A nanobody against an FCD domain-containing protein from Streptomyces

Acidic and oily side chains lie side by side on the helices that form this site. Glutamates pay a price for leaving water unless they find polar partners, while leucines and isoleucines favor being covered, so a binder has to reconcile the two within a small area. The target was an FCD domain-containing protein from Streptomyces, possibly just one domain of it, and the binder was a nanobody of 125 residues.

Target sequence: MAAADAVRRVRRLAEVDPDAHQERLARALAHSAKISLDAGHDLRTALSAVAEAEELYLILAEESRSNIAAYAPYFQTALDLHADILEPLGRTTEAGALRRLRRTGDPTEVRRMILRGR

Starting nanobody: QVQLQESGGGLVQPGGSLRLSCAASGLISIIWSMGWFRQAPGKEREFVAMIFRRVGRTDYADSVKGRFTISRDNGKNTVYLQMDSLKPEDTAVYYCAAELNPLIPFREGQGELSWGQGTQVTVSS

Every structure and binding effect described here was computed, and none was measured. Residues are numbered sequentially along each chain, without an antibody numbering scheme.

At the start, all three binding loops touched the target. CDR1 met the target's Glu94 and nearby leucines, CDR2 lay against the helix carrying Glu55 and Ile59, and CDR3 reached toward the target's C-terminal end. In each round a script made replacements in the baseline, meaning the best design so far, and the variant was compared with it.

Round one tried R54G in CDR2, and computed binding went down sharply. The binder's Arg54 had rested against the target's Ala51 and Glu55, with a backbone hydrogen bond to Glu55. With glycine, the model could not place the nanobody reliably. Glycine can still make backbone bonds, so the likely costs were a looser loop and the loss of a long, positive side chain on an acidic surface.

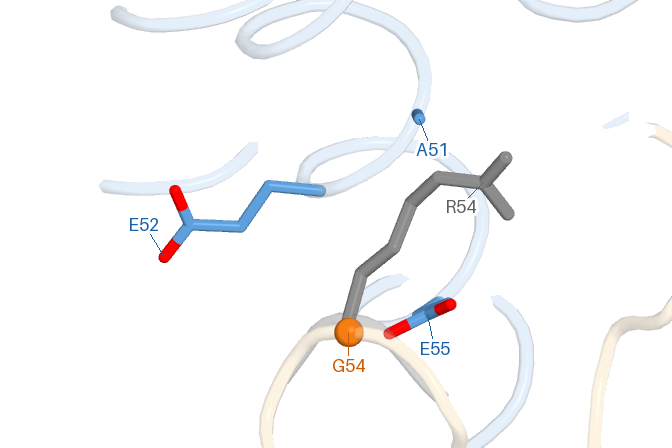
R54G beside Ala51, Glu52 and Glu55, with the old side chain in gray, the new one in orange and target residues in blue. Each close-up shows one of several predicted models, with close polar atoms joined by dashes; the discussion ignores those that don't recur across predictions.

Round two combined F52R with R54G and was predicted to weaken binding greatly. The binder's Phe52 had covered the target's Glu55 and Ile59, and again no dependable complex emerged. A new arginine nearby did not make up for the missing one, but since R54G had done such damage alone, the effect of F52R remained unknown.

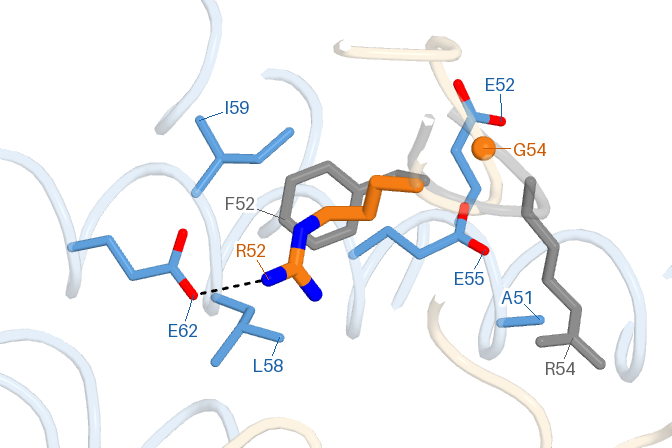
F52R and R54G near the target's Ala51, Glu52, Glu55, Leu58, Ile59 and Glu62.

In round three, L113N in CDR3 made the nanobody much more likely to bind, by the model. Neither leucine nor asparagine touched the target consistently. Elsewhere, the binder's Glu108 gained a salt bridge to the target's Arg116, while the binder's Pro105 left the target's Ile114. These contacts hardly explain so large a gain, though the polar residue may have changed how the loop settled. L113N entered the baseline.

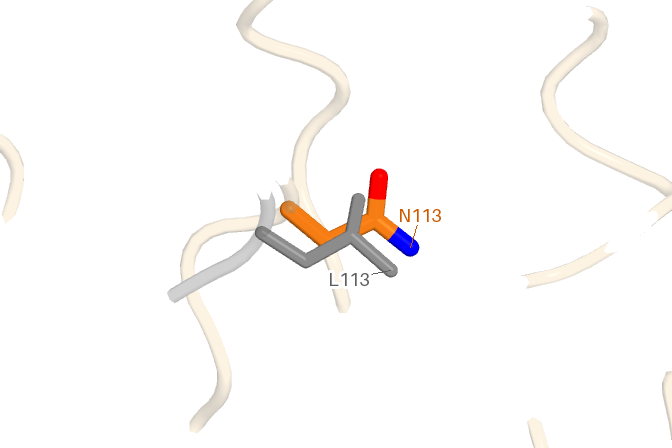
L113N, with no target residue close enough to be drawn.

S29D in CDR1, tried in round four, was expected to hurt. The binder's Ser29 had nestled against the target's Glu94, hydrogen bonding through both side chain and backbone. Aspartate formed a salt bridge with the target's Arg91, but gave up those bonds and set its negative charge near Glu94. The binder's Leu27 also lost the target's Thr93. Apparently the new ion pair was worth less than the fit it disturbed.

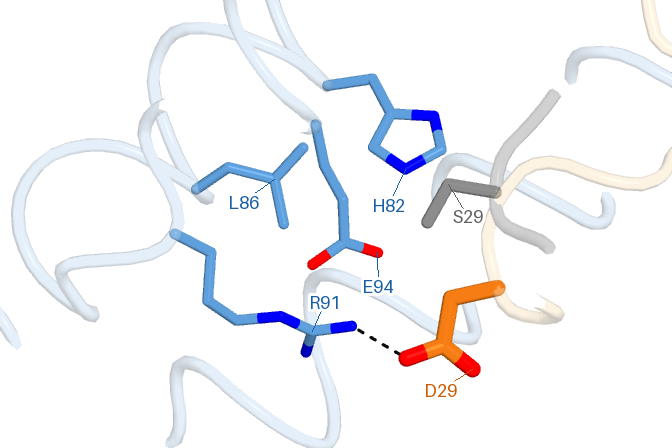
S29D among the target's His82, Leu86, Arg91 and Glu94.

Round five brought I30F, also in CDR1, and computed binding fell. Isoleucine had touched the target's Leu98, and phenylalanine reached Ala97 as well. However, the contact between the binder's Leu27 and the target's Thr93 disappeared, as did the salt bridge from the binder's Glu108 to Arg116. The ring may have bought local contact at the expense of the wider fit.

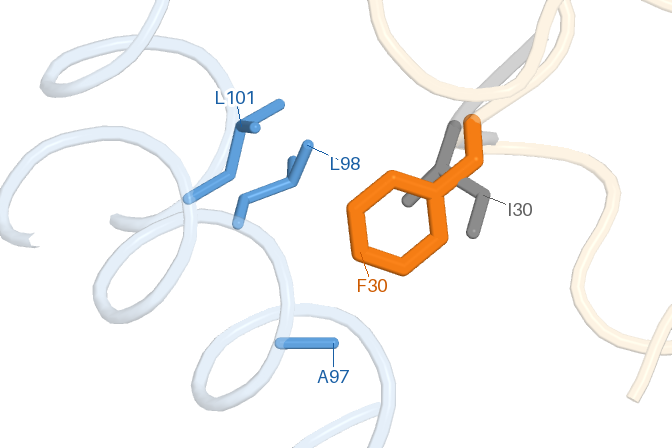
I30F next to the target's Ala97, Leu98 and Leu101.

With S29N in round six, the model found binding far less likely. Asparagine kept the backbone bond to the target's Glu94, touched Leu47 and hydrogen bonded to His82. Serine's side-chain bond to Glu94 was gone, along with the binder's salt bridge to Arg116. Because asparagine is neutral, charge repulsion could not be the whole story at this position. Both replacements had lost the close fit of a small hydroxyl against Glu94.

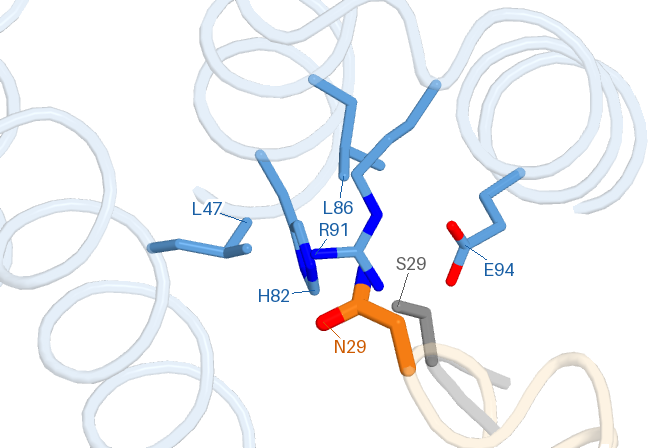
S29N with the target's Leu47, His82, Leu86, Arg91 and Glu94.

Round seven paired I30L with V55Y, and computed binding dropped steeply. The binder's Ile30 had touched the target's Leu98, while its Val55 had fitted against Glu55, Leu56 and Ile59 and made a backbone bond to Glu55. The variant had no trustworthy placement. Tyrosine may have been too bulky for valine's space, but neither replacement was tested alone.

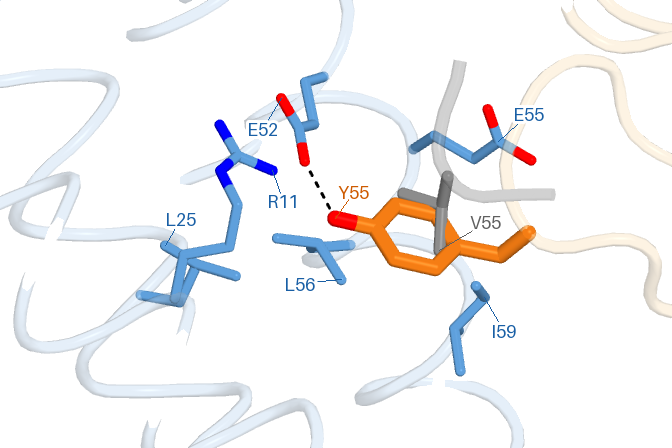
V55Y near the target's Arg11, Leu25, Glu52, Glu55, Leu56 and Ile59.

L103V and F106S, both in CDR3, came together in round eight and were expected to hurt badly. In the baseline, the binder's Leu103 leaned on the target's Phe75, whereas its Phe106 had no lasting contact with the target. The modelled complex became too uncertain to read. Valine might have fallen short of Phe75, or the loop might have needed Phe106 to hold its shape.

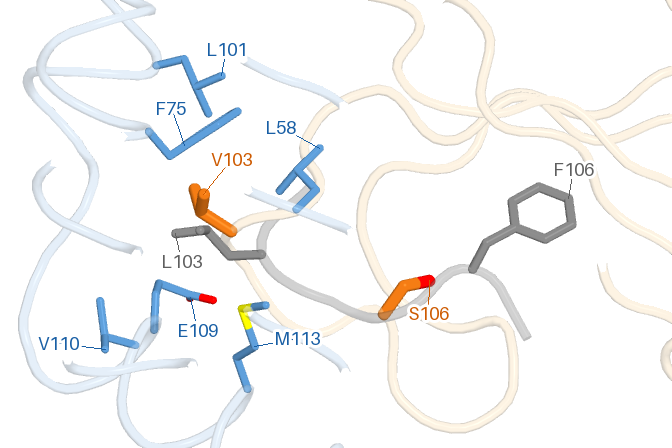
L103V and F106S, laid onto the earlier design's pose, near the target's Leu58, Phe75, Leu101, Glu109, Val110 and Met113.

Round nine tested S29Y, which was predicted to weaken binding severely. The model no longer settled on an arrangement in which to look for serine's bonds to the target's Glu94. Tyrosine also has a hydroxyl, but carries it at the far end of a ring. Taken with aspartate and asparagine, this suggested that the position needed a hydrogen bond donor with very short reach.

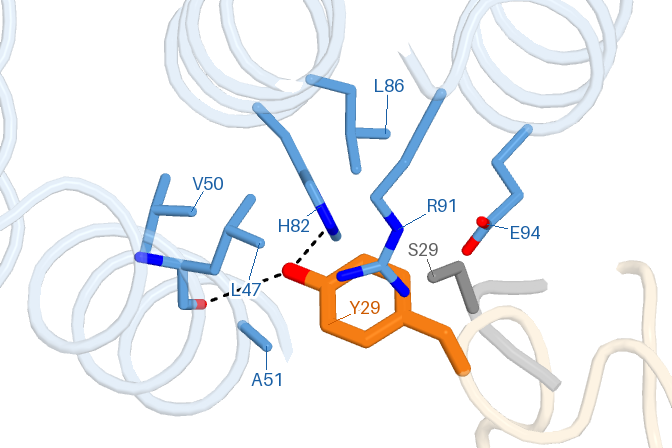
S29Y amid the target's Leu47, Val50, Ala51, His82, Leu86, Arg91 and Glu94.

In round ten, L103M left computed binding essentially unchanged. Methionine kept leucine's contact with the target's Phe75 and added Val110 and Met113. A flexible chain loses freedom when it is pinned down, which may have offset the extra contact. The baseline kept its leucine.

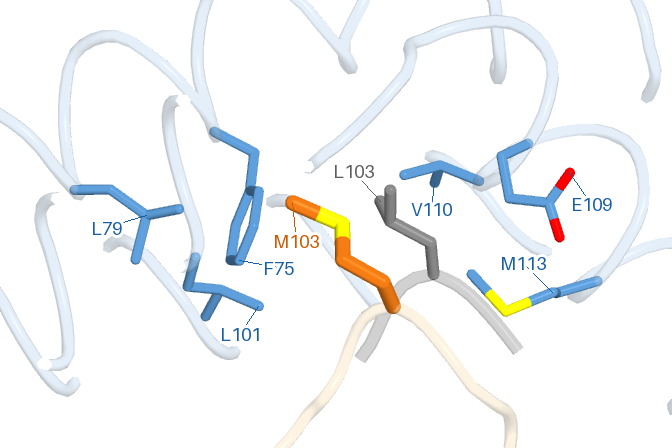
L103M beside the target's Phe75, Leu79, Leu101, Glu109, Val110 and Met113.

Round eleven joined L103F with E112Y in CDR3, and computed binding went up. Phenylalanine retained the target's Phe75 and also met Pro107, while neither glutamate nor tyrosine at binder position 112 made persistent contact in this comparison. The nanobody moved on the target, and its Glu108 lost the salt bridge to Arg116, which evidently was dispensable here. A rigid ring plausibly suited the hydrophobic patch, and removing a negative charge may have suited an acidic target. The credit could not be divided, and both replacements were carried forward.

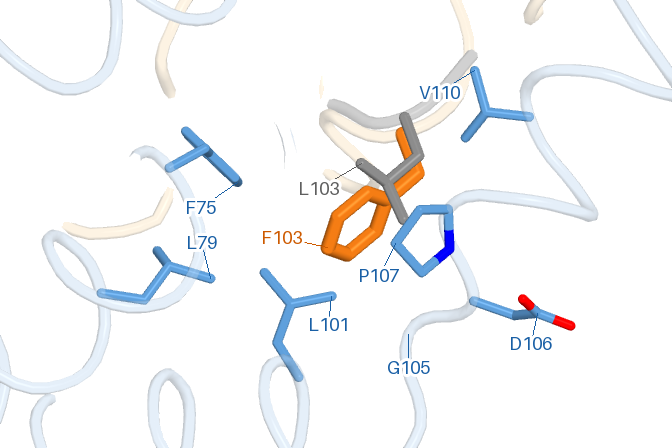
L103F with the target's Phe75, Leu79, Leu101, Gly105, Asp106, Pro107 and Val110.

F52W, in round twelve, was predicted to strengthen binding. Tryptophan preserved phenylalanine's contacts with the target's Glu55, Leu58 and Ile59 and extended to Glu62. The binder's Pro105 also gained Glu62, although its Val55 no longer nestled against Glu55. The broader ring probably covered more of this helix face, where even glutamates offer carbon stems to lie against. Trp52 joined the baseline.

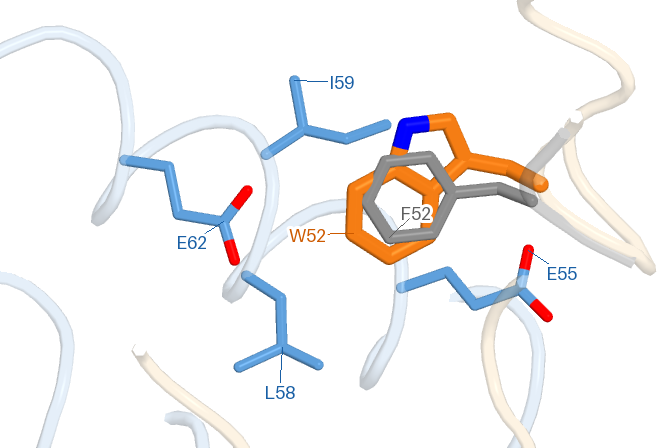
F52W against the target's Glu55, Leu58, Ile59 and Glu62.

Round thirteen tried I104F in CDR3, making binding less likely by the model. Isoleucine had touched both Val110 and Ile114 of the target, but phenylalanine kept only Val110, and the binder's Pro105 came away from Glu62. A branched side chain seemed to fit these aliphatic neighbors better than a flat ring.

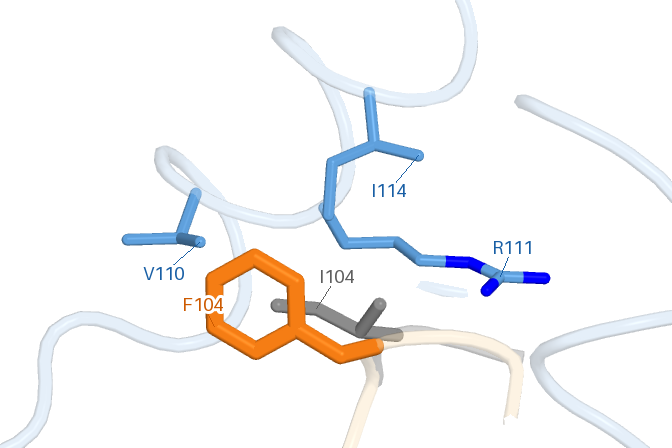
I104F near the target's Val110, Arg111 and Ile114.

Computed binding fell a long way with R57T in round fourteen. The binder's Arg57, in CDR2, had hydrogen bonded to the target's Gln22 and lain across Ile59. Threonine held on to neither, and the nanobody sat differently. Arginine's combination of a long carbon stem and a polar tip was probably what let it serve both partners.

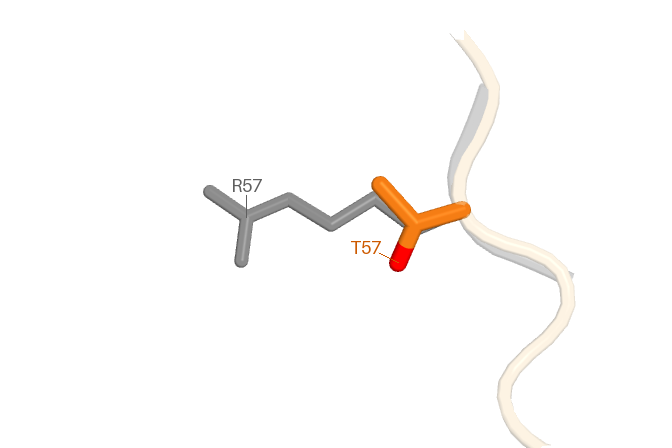
R57T, with the old binder laid onto the new pose and no target residue close enough to be drawn.

Round fifteen combined W52R and F103H, which were expected to hurt greatly. The binder's Trp52 had covered the target's Glu55, Leu58, Ile59 and Glu62, and its Phe103 by now sat among Leu58, Ala61, Ala72, Phe75 and Pro107. No convincing complex was found. Both replacements put more polar groups on hydrophobic surface, a plausible cause, although their separate effects were unknown.

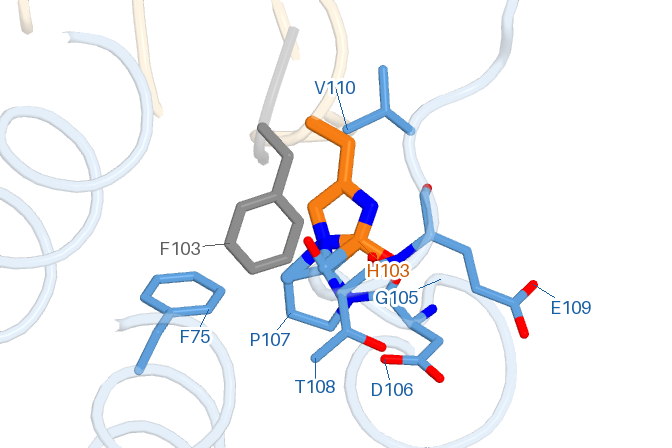
F103H near the target's Phe75 and the stretch from Gly105 to Val110.

In round sixteen, L27H with P105N was predicted to weaken binding substantially. In CDR1, histidine kept leucine's contact with the target's Thr93 but lost Glu94. In CDR3, asparagine gave up proline's contact with the target's Glu62, and the binder's Pro102 also lost Leu101. Poorer coverage in either loop, or the loss of proline's stiffness, could have been responsible.

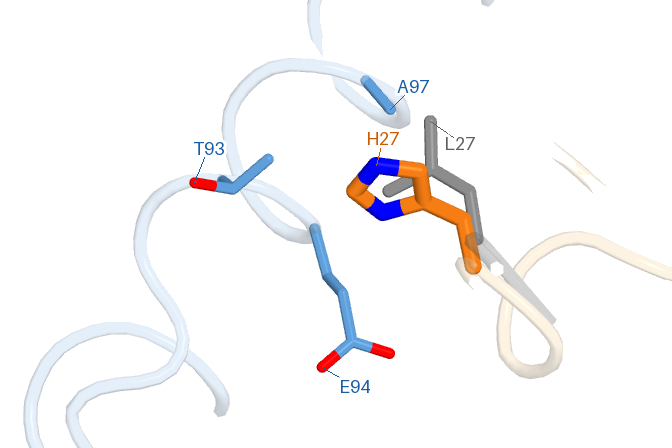
L27H beside the target's Thr93, Glu94 and Ala97.

The best design overall was therefore the one from round twelve, carrying F52W, L103F, E112Y and L113N. It was predicted to bind far better than the starting nanobody, and its interface was modelled with confidence. In that complex, the binder's Tyr112 did touch the target's Met113.

Final nanobody: QVQLQESGGGLVQPGGSLRLSCAASGLISIIWSMGWFRQAPGKEREFVAMIWRRVGRTDYADSVKGRFTISRDNGKNTVYLQMDSLKPEDTAVYYCAAELNPFIPFREGQGYNSWGQGTQVTVSS

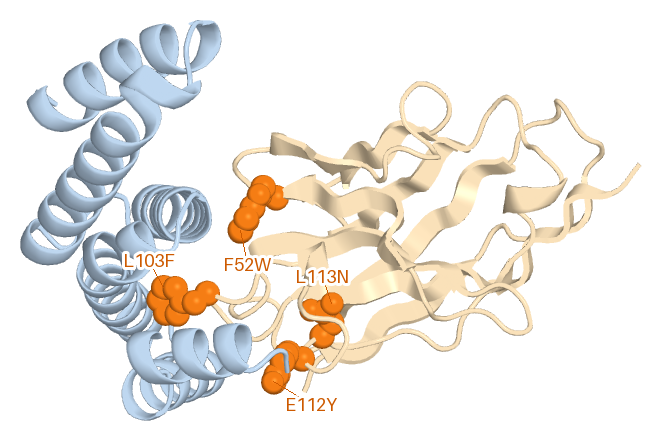
The whole final complex, with the target in pale blue, the binder in pale orange and the side chains that differ from the start as orange spheres.

For this target, the predictions favored hydrophobic cover at the center and well-placed polar groups around it. The binder's Trp32, Pro102 and Phe103 covered the patch around the target's Leu58 and Phe75, with Trp32 also hydrogen bonding to Glu54, though positions 32 and 102 were never varied. Binder position 52 favored a broad aromatic ring, 104 a branched aliphatic chain, and 30 isoleucine over phenylalanine. Position 29 favored a small serine against the target's Glu94, while 54 and 57 favored long arginines along the acidic helix and toward Gln22. Away from direct contact, position 113 favored asparagine over leucine.

The predictions argued against enlarging Ser29, shortening either arginine, or putting phenylalanine at 30 or 104. More tentatively, since the evidence came from paired replacements, they argued against polar residues at 27, 52, 103 and 105 and against bulk at 55. An added contact or salt bridge was no guarantee of better computed binding, particularly when it displaced a fit that was already there.